# Antibody Fv substitutions against an actinomycete phosphopantetheine-binding protein

Target sequence: MLAPVHAITTELIVGLIQAQVPDLGAEIPLSGDTDLWAAGMDSLSSVAVIVAVEEECDVEFPDELLTREVFSSAASIAAAVRSLT

Starting Fv, heavy and light chains: VH: DVQLQESGPSLVKPSQTLSLTCSVTGDSVTSDIYSWIRKFPGNRLEYMGFVDSDGDTYYNPSLKSRISITRDTSKNQYYLDLNSVTTEDTATYYCANDDDGYWGQGTLVTVSA VL: DIVLTQSPATLSVTPGNSVSLSCRASQSVKHYLHWYQQKSHESPRLLIKYVSVLDSGIPSRFSGSGSGTDFTLSINSVETEDFGMYFCQQIRENPVTFGGGTKLEIK

A model of the two together, with the target as the first chain:
Amino acid sequence: MLAPVHAITTELIVGLIQAQVPDLGAEIPLSGDTDLWAAGMDSLSSVAVIVAVEEECDVEFPDELLTREVFSSAASIAAAVRSLT
Amino acid sequence: DVQLQESGPSLVKPSQTLSLTCSVTGDSVTSDIYSWIRKFPGNRLEYMGFVDSDGDTYYNPSLKSRISITRDTSKNQYYLDLNSVTTEDTATYYCANDDDGYWGQGTLVTVSA
Amino acid sequence: DIVLTQSPATLSVTPGNSVSLSCRASQSVKHYLHWYQQKSHESPRLLIKYVSVLDSGIPSRFSGSGSGTDFTLSINSVETEDFGMYFCQQIRENPVTFGGGTKLEIK
Repeated sequence: MLAPVHAITTELIVGLIQAQVPDLGAEIPLSGDTDLWAAGMDSLSSVAVIVAVEEECDVEFPDELLTREVFSSAASIAAAVRSLT
Repeated sequence: DVQLQESGPSLVKPSQTLSLTCSVTGDSVTSDIYSWIRKFPGNRLEYMGFVDSDGDTYYNPSLKSRISITRDTSKNQYYLDLNSVTTEDTATYYCANDDDGYWGQGTLVTVSA
Repeated sequence: DIVLTQSPATLSVTPGNSVSLSCRASQSVKHYLHWYQQKSHESPRLLIKYVSVLDSGIPSRFSGSGSGTDFTLSINSVETEDFGMYFCQQIRENPVTFGGGTKLEIK
């Protein structure tokens, strides 16, 4: 994590989710593979995550990527962001 | 396990070139981004630059054309050259990798007449 | 260059108590903020990535929070092995920069 800048990593997405939905990581630390819906993300918190990711990564998700499957883990979100850049 | 080890002279005279080697074991020097960082007396850290997996480099503008980072893939090593040193270049020099955030042990280089 | 200002410069704590260390950036670094620990005679060790993501093997008593320009490293129930220097680092833009450090010492 020493080289500069703007890498879109799964761990960046984990950090963003923890900032937006702090309860998800409070008892069990989130990993890139954690199922976010099973961990308690809901429709409102998912919108907060979408906005935070779009702002942080300077992307705009097309409607076909705004799916429950894409937002099921930090890893799948990171992969979707990388496909847009 | 990736391990990094700095080596080189501990004393360099002003106006000379400081040359250091980082030996990498446990992974290829071409599979990650490898950096040089230095720590001055008084605990100030300065990021110096890197060489990436393709062999491309980045140098901190504060070091301008004085710095060169190169590698030898057959030896699994990468190198720091810092030209025209002054006493202000006295520091502990570290090599480090990006994926794991591992740093070498560090080597103190003193620049003194 | 982005300047990271850490405070306090020195923090004295009795083992078992909790502490918070501050890092403030001169401009937004978004979530591109990491924390390192350096004990006497050792190299820096990565603790936390991207504000709050603990590196592998880091005890859960360490946590991080903040965003943008204000960041906090918290240590819940400090242990004797935690004493040493703590540095924040930004990787939002080149050149990468570090804070001046906070020394955590026994009270």

The site comprised the target's N-terminal loop (M1 to T9), a helical stretch from E11 to A19, and an acidic patch formed by E55, E56 and D58. Numbering runs sequentially along each chain rather than following an antibody scheme.

All structures were predicted, and all outcomes came from comparing computed interfaces, not from measurements. Each mutant was built on the baseline, meaning the best design up to that point, and judged against it.

## Heavy N97Q

Heavy N97Q was strongly disfavored by the calculation. The asparagine, in CDR-H3, had only grazed target L2, and the mutant could not be placed reliably on the target. So faint a contact did not explain the loss, though the extra methylene may have disturbed the loop.

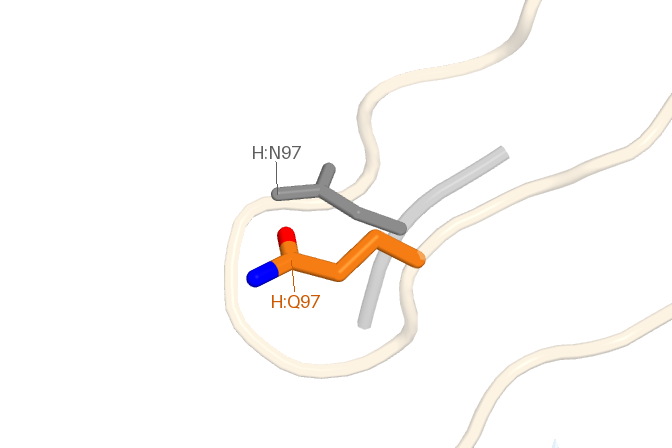
Heavy N97Q, with no target residue near enough to draw; in the close-ups, old side chains are gray, new ones orange and target residues blue. Only one of the repeated predictions is pictured each time, with dashes for its possible hydrogen bonds; the description keeps to bonds found in a majority of the models.

## Heavy T30S, light L54R and light N94D

This mutant scored about level with the baseline. Heavy 30 and light 54 made no lasting target contact before or after. In CDR-L3, light N94 had brushed target P4 and V5, whereas the aspartate rested against P4 and hydrogen-bonded to H6.

The pose also shifted. Heavy I33 and F50 gained contacts, but light K30 lost its interactions with target E56 and D58, so gains and losses may have cancelled. The substitutions were not kept.

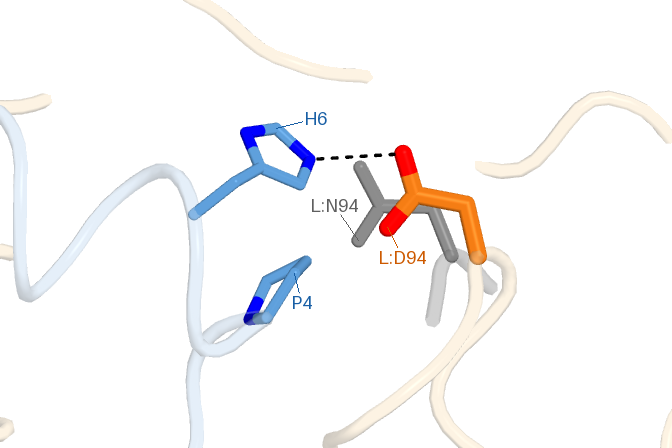
Light N94D beside target P4 and H6, with the old binder laid onto the new pose.

## Light Y50R

Predicted affinity was far lower with light Y50R. The CDR-L2 tyrosine had hydrogen-bonded to target T9 and lain against E11 and L12, and the arginine mutant had no dependable binding mode. A positive charge near E11 looked reasonable, but probably could not replace a flat ring with a well-placed hydroxyl.

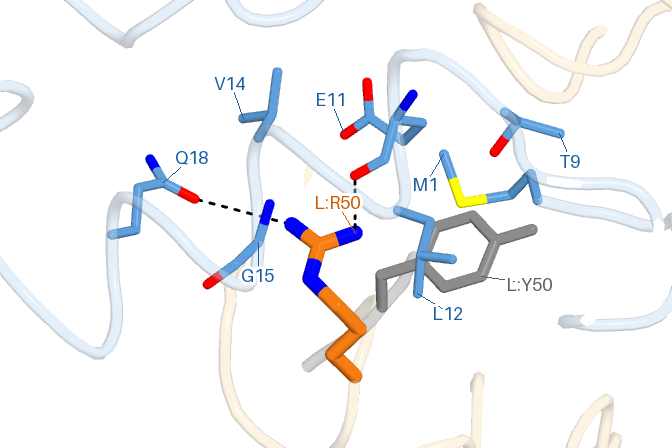
Light Y50R with target residues including T9, E11 and L12.

## Heavy N97S, light K30R and light S52D

Together, these gave a mutant expected to be a much weaker binder, with no reliable pose. Light K30, in CDR-L1, had hydrogen-bonded to the backbone of target E55 and E56 and formed a salt bridge with D58. Light S52 had hydrogen-bonded to target Q18, while heavy N97 had hardly reached the target.

Arginine kept the charge but changed its geometry, and aspartate added negative charge facing an acidic protein. Any of the three substitutions could have been responsible.

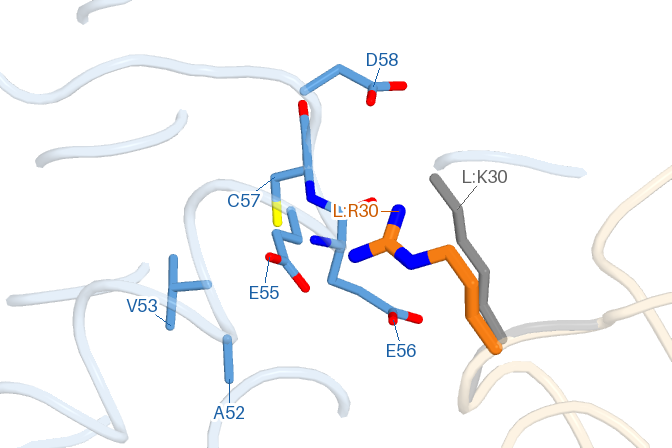
Light K30R near target E55, E56 and D58, with the mutant laid onto the earlier design's pose.

## Heavy D98L and light K49Y

This pair was far inferior by the score. Heavy D98, in CDR-H3, had hydrogen-bonded to the backbone of target M1, L2 and A3, which a leucine side chain cannot do. Light K49, a framework residue, had contacted target M1 and formed a salt bridge with E11. The mutant's placement was too uncertain to read new contacts, and the two effects could not be separated.

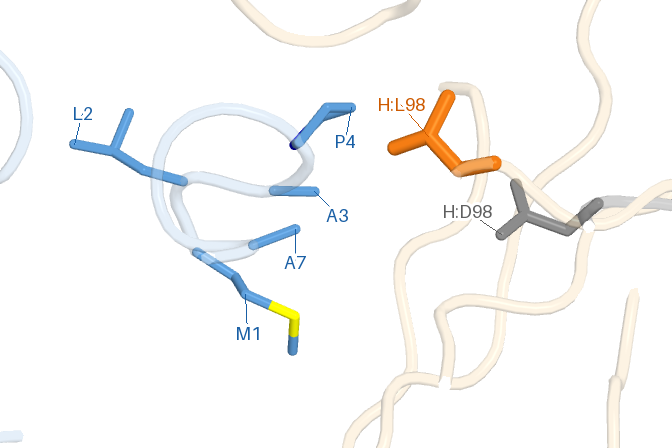
Heavy D98L beside target M1, L2, A3, P4 and A7.

## Light K49M

With light K49M, predicted affinity was higher. Methionine gave up the salt bridge to target E11 but still lay against M1 and E11. A long, flexible side chain apparently sufficed here, and a neutral one may have been cheaper to shield from water. This mutant became the baseline.

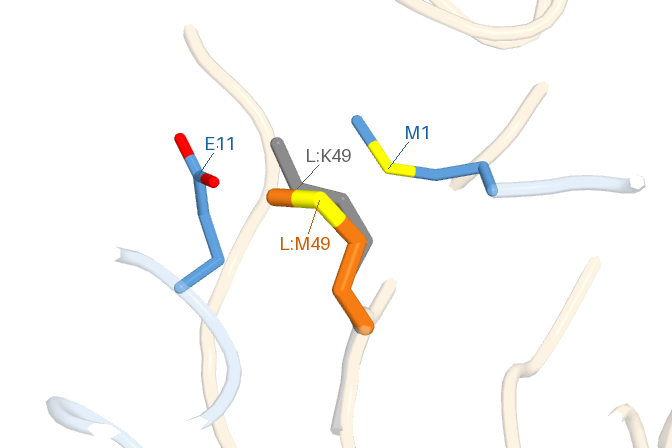
Light K49M next to target M1 and E11.

## Heavy I33S

The calculation disfavored heavy I33S. The CDR-H1 isoleucine had leaned on target A3, while the smaller serine made no persistent contact. Light Y50 also lost its packing against target T9, and light I91 its backbone hydrogen bond to target V5. In this background, the substitution seemed to loosen the hold on the N-terminal loop, and it was not adopted.

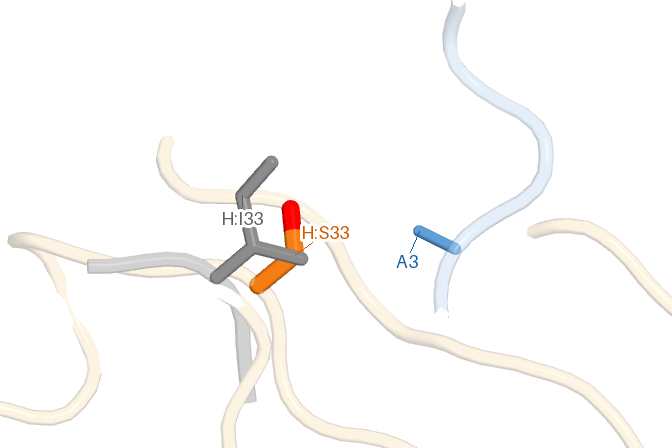
Heavy I33S next to target A3.

## Light M49N

Light M49N was expected to be a far weaker binder. Methionine had contacted target M1 and E11, but with asparagine no convincing complex emerged. Lysine and methionine had both been accommodated, so the short amide probably lacked their reach and aliphatic surface.

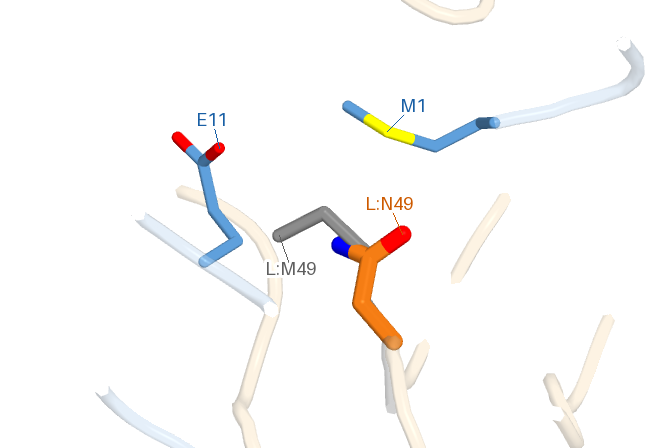
Light M49N near target M1 and E11, with the mutant laid onto the earlier design's pose.

## Light Y32R and light I91F

Predicted affinity was essentially unchanged by this pair. In CDR-L1, light Y32 had sat against target V5, L12 and E56. Arginine kept the L12 contact and added a hydrogen bond to the V5 backbone and a salt bridge with E56.

In CDR-L3, however, light F91 only skimmed target M1 and V5, losing the isoleucine's backbone hydrogen bond to V5. Heavy D98 and light M49 also lost interactions with target M1. These losses may have offset the gains, and the baseline stayed.

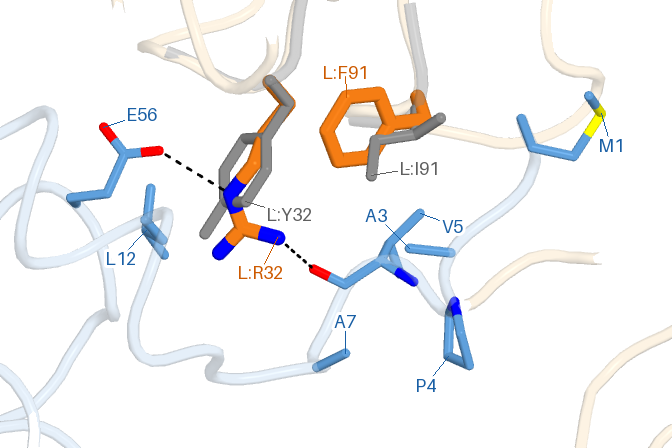
Light Y32R and I91F with target residues including M1, V5, L12 and E56.

## Heavy I33S, light Y32R and light M49K

This combination was superior by the score. Light R32 replaced the tyrosine's packing with hydrogen bonds to the backbone of target V5 and A7, plus a salt bridge with E56. Light K49 restored the salt bridge to target E11, and light H31 gained a hydrogen bond to target E56. Heavy S33 made only glancing contact with target A3 and P4.

The added positive charge plausibly suited the acidic surface, but no single substitution could be credited. Heavy I33S had been unfavorable alone, and light 49 had earlier done better as methionine, so context may have mattered. All three were carried forward.

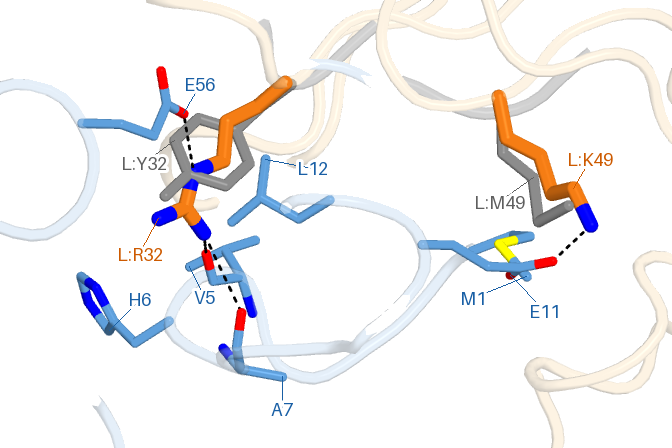
Light Y32R and M49K with target residues including V5, A7, E11 and E56.

## Light K30N

Light K30N lowered predicted affinity. Asparagine still touched target E56, but lost the lysine's hydrogen bonds to the E55 and E56 backbone and its salt bridge with D58. Neighboring light H31 also lost contacts with target E56. The short, neutral amide seemed unable to stand in for a charged amine on a long tether.

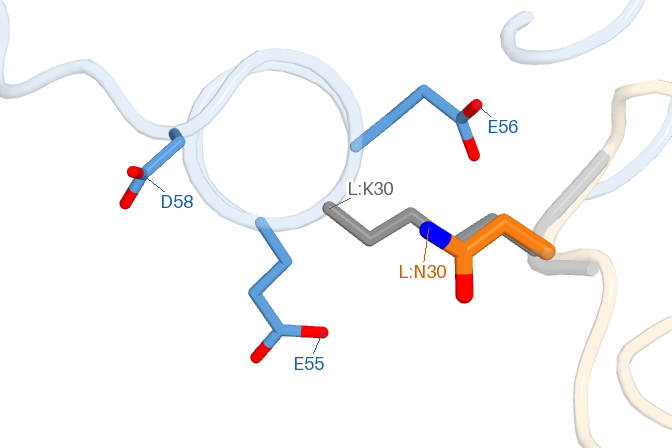
Light K30N facing target E55, E56 and D58.

## Light N94L and light V96I

The calculation favored this CDR-L3 pair. Leucine kept the asparagine's contact with target V5, and isoleucine settled against V5 where valine had only brushed it and L2. Light H31 traded some contacts with target E56 for packing and a hydrogen bond at G15.

Better hydrophobic coverage of target V5 was a likely reason, although neither substitution was tested alone. Both entered the baseline.

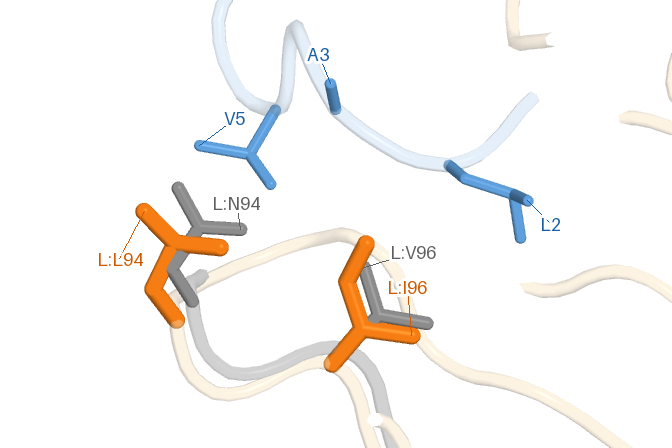
Light N94L and V96I around target L2, A3 and V5.

## Heavy V29I and heavy S53K

The score hardly moved with these two substitutions. Neither position, in CDR-H1 and CDR-H2 respectively, engaged the target consistently before or after. The added charge apparently offered little without a partner, and the pair was dropped.

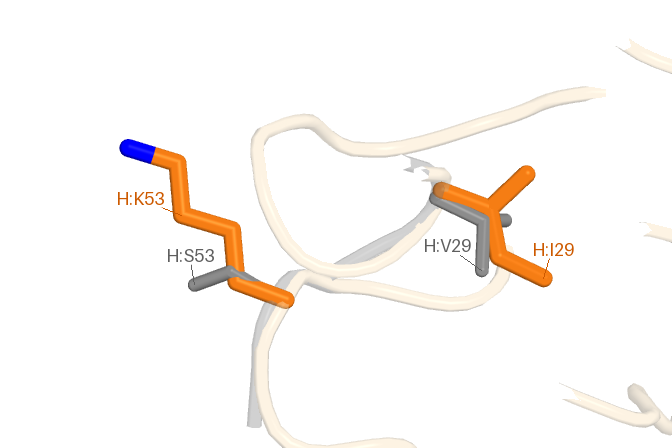
Heavy V29I and S53K, with no target residue close enough to draw.

## Light K30Y and light R92V

Predicted affinity fell sharply for this mutant. Light Y30 retained contact with target E56 but lost the lysine's hydrogen bonds and its salt bridge to D58. Light 92 only grazed target V5 as either residue, while light I96 lost its packing there. Removing the lysine probably hurt, as it had with asparagine, but light R92V removed another positive charge and may have contributed.

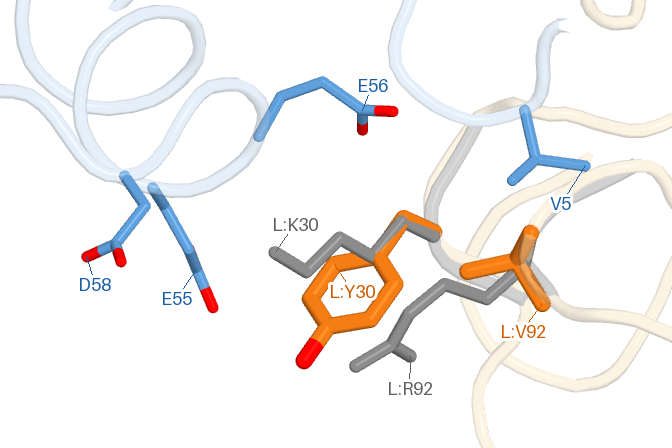
Light K30Y and R92V with target V5, E55, E56 and D58.

## Heavy D56S

Heavy D56S was neither favored nor disfavored by the calculation. The CDR-H2 aspartate had no stable target contact, and serine made only a marginal one with target M1. The baseline was retained.

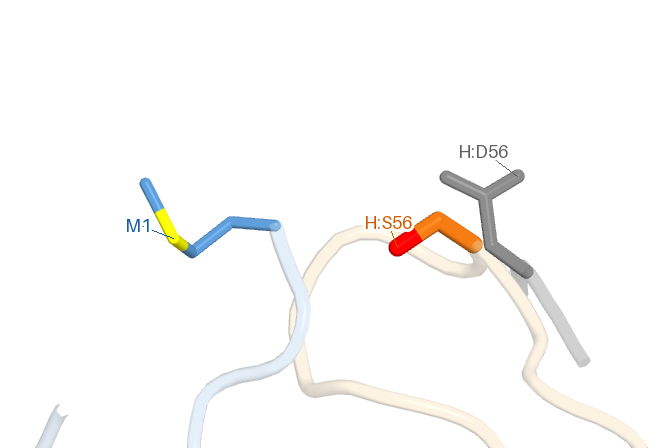
Heavy D56S near target M1.

## Heavy S53D

With heavy S53D, expected binding stayed about the same, and the substitution was not kept. Neither side chain held a target contact. Lysine had also made little difference here when paired with heavy V29I, suggesting that this position was indifferent to charge.

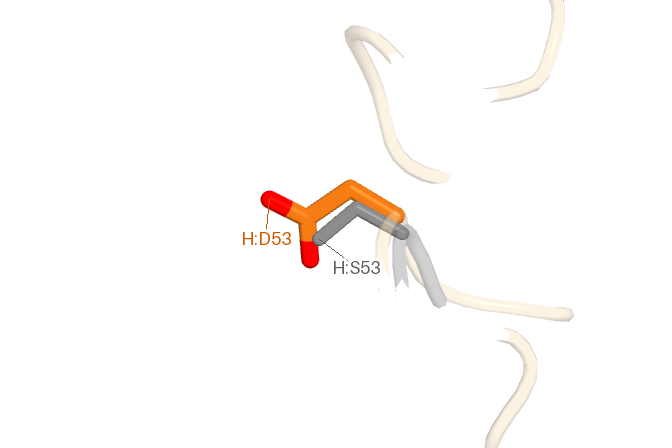
Heavy S53D, with no target residue within drawing range.

## The resulting design and what the target wanted

The best design overall carried heavy I33S and light Y32R, N94L and V96I, with light 49 back at its original lysine. It was far superior to the start by the score, and its interface was predicted with confidence.

Final Fv: VH: DVQLQESGPSLVKPSQTLSLTCSVTGDSVTSDSYSWIRKFPGNRLEYMGFVDSDGDTYYNPSLKSRISITRDTSKNQYYLDLNSVTTEDTATYYCANDDDGYWGQGTLVTVSA VL: DIVLTQSPATLSVTPGNSVSLSCRASQSVKHRLHWYQQKSHESPRLLIKYVSVLDSGIPSRFSGSGSGTDFTLSINSVETEDFGMYFCQQIRELPITFGGGTKLEIK

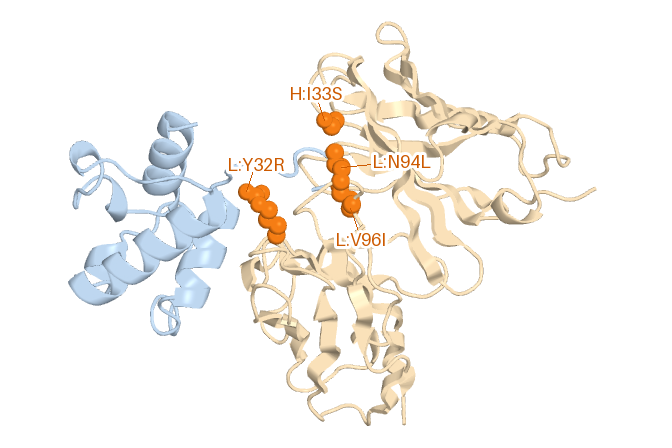
The final complex, with the target pale blue, the binder pale orange and side chains that differ from the start as orange spheres.

The predictions favored long, positive side chains at the target's acidic patch: light K30 for the E55 and E56 backbone and for D58, and light R32, in combination, for E56 and the backbone of V5 and A7. Along the target's helix, they favored the ring and hydroxyl of light Y50 at T9, E11 and L12, and a long, flexible methionine or lysine at light 49 beside E11. Light H31, S52 and V53 completed that face around target V14, G15, L16 and Q18.

The N-terminal loop appeared to want a hydrogen-bond acceptor, heavy D98, at the backbone of target L2 and A3, and aliphatic cover over V5 from light L94 and I96.

The calculations argued against replacing light K30 or Y50, putting a short polar residue at light 49, or altering heavy N97. Changes to heavy D98 and light S52 also warranted caution, though they were tested only alongside others. Substitutions at heavy 29, 53 and 56, outside the main contacts, brought no predicted gain.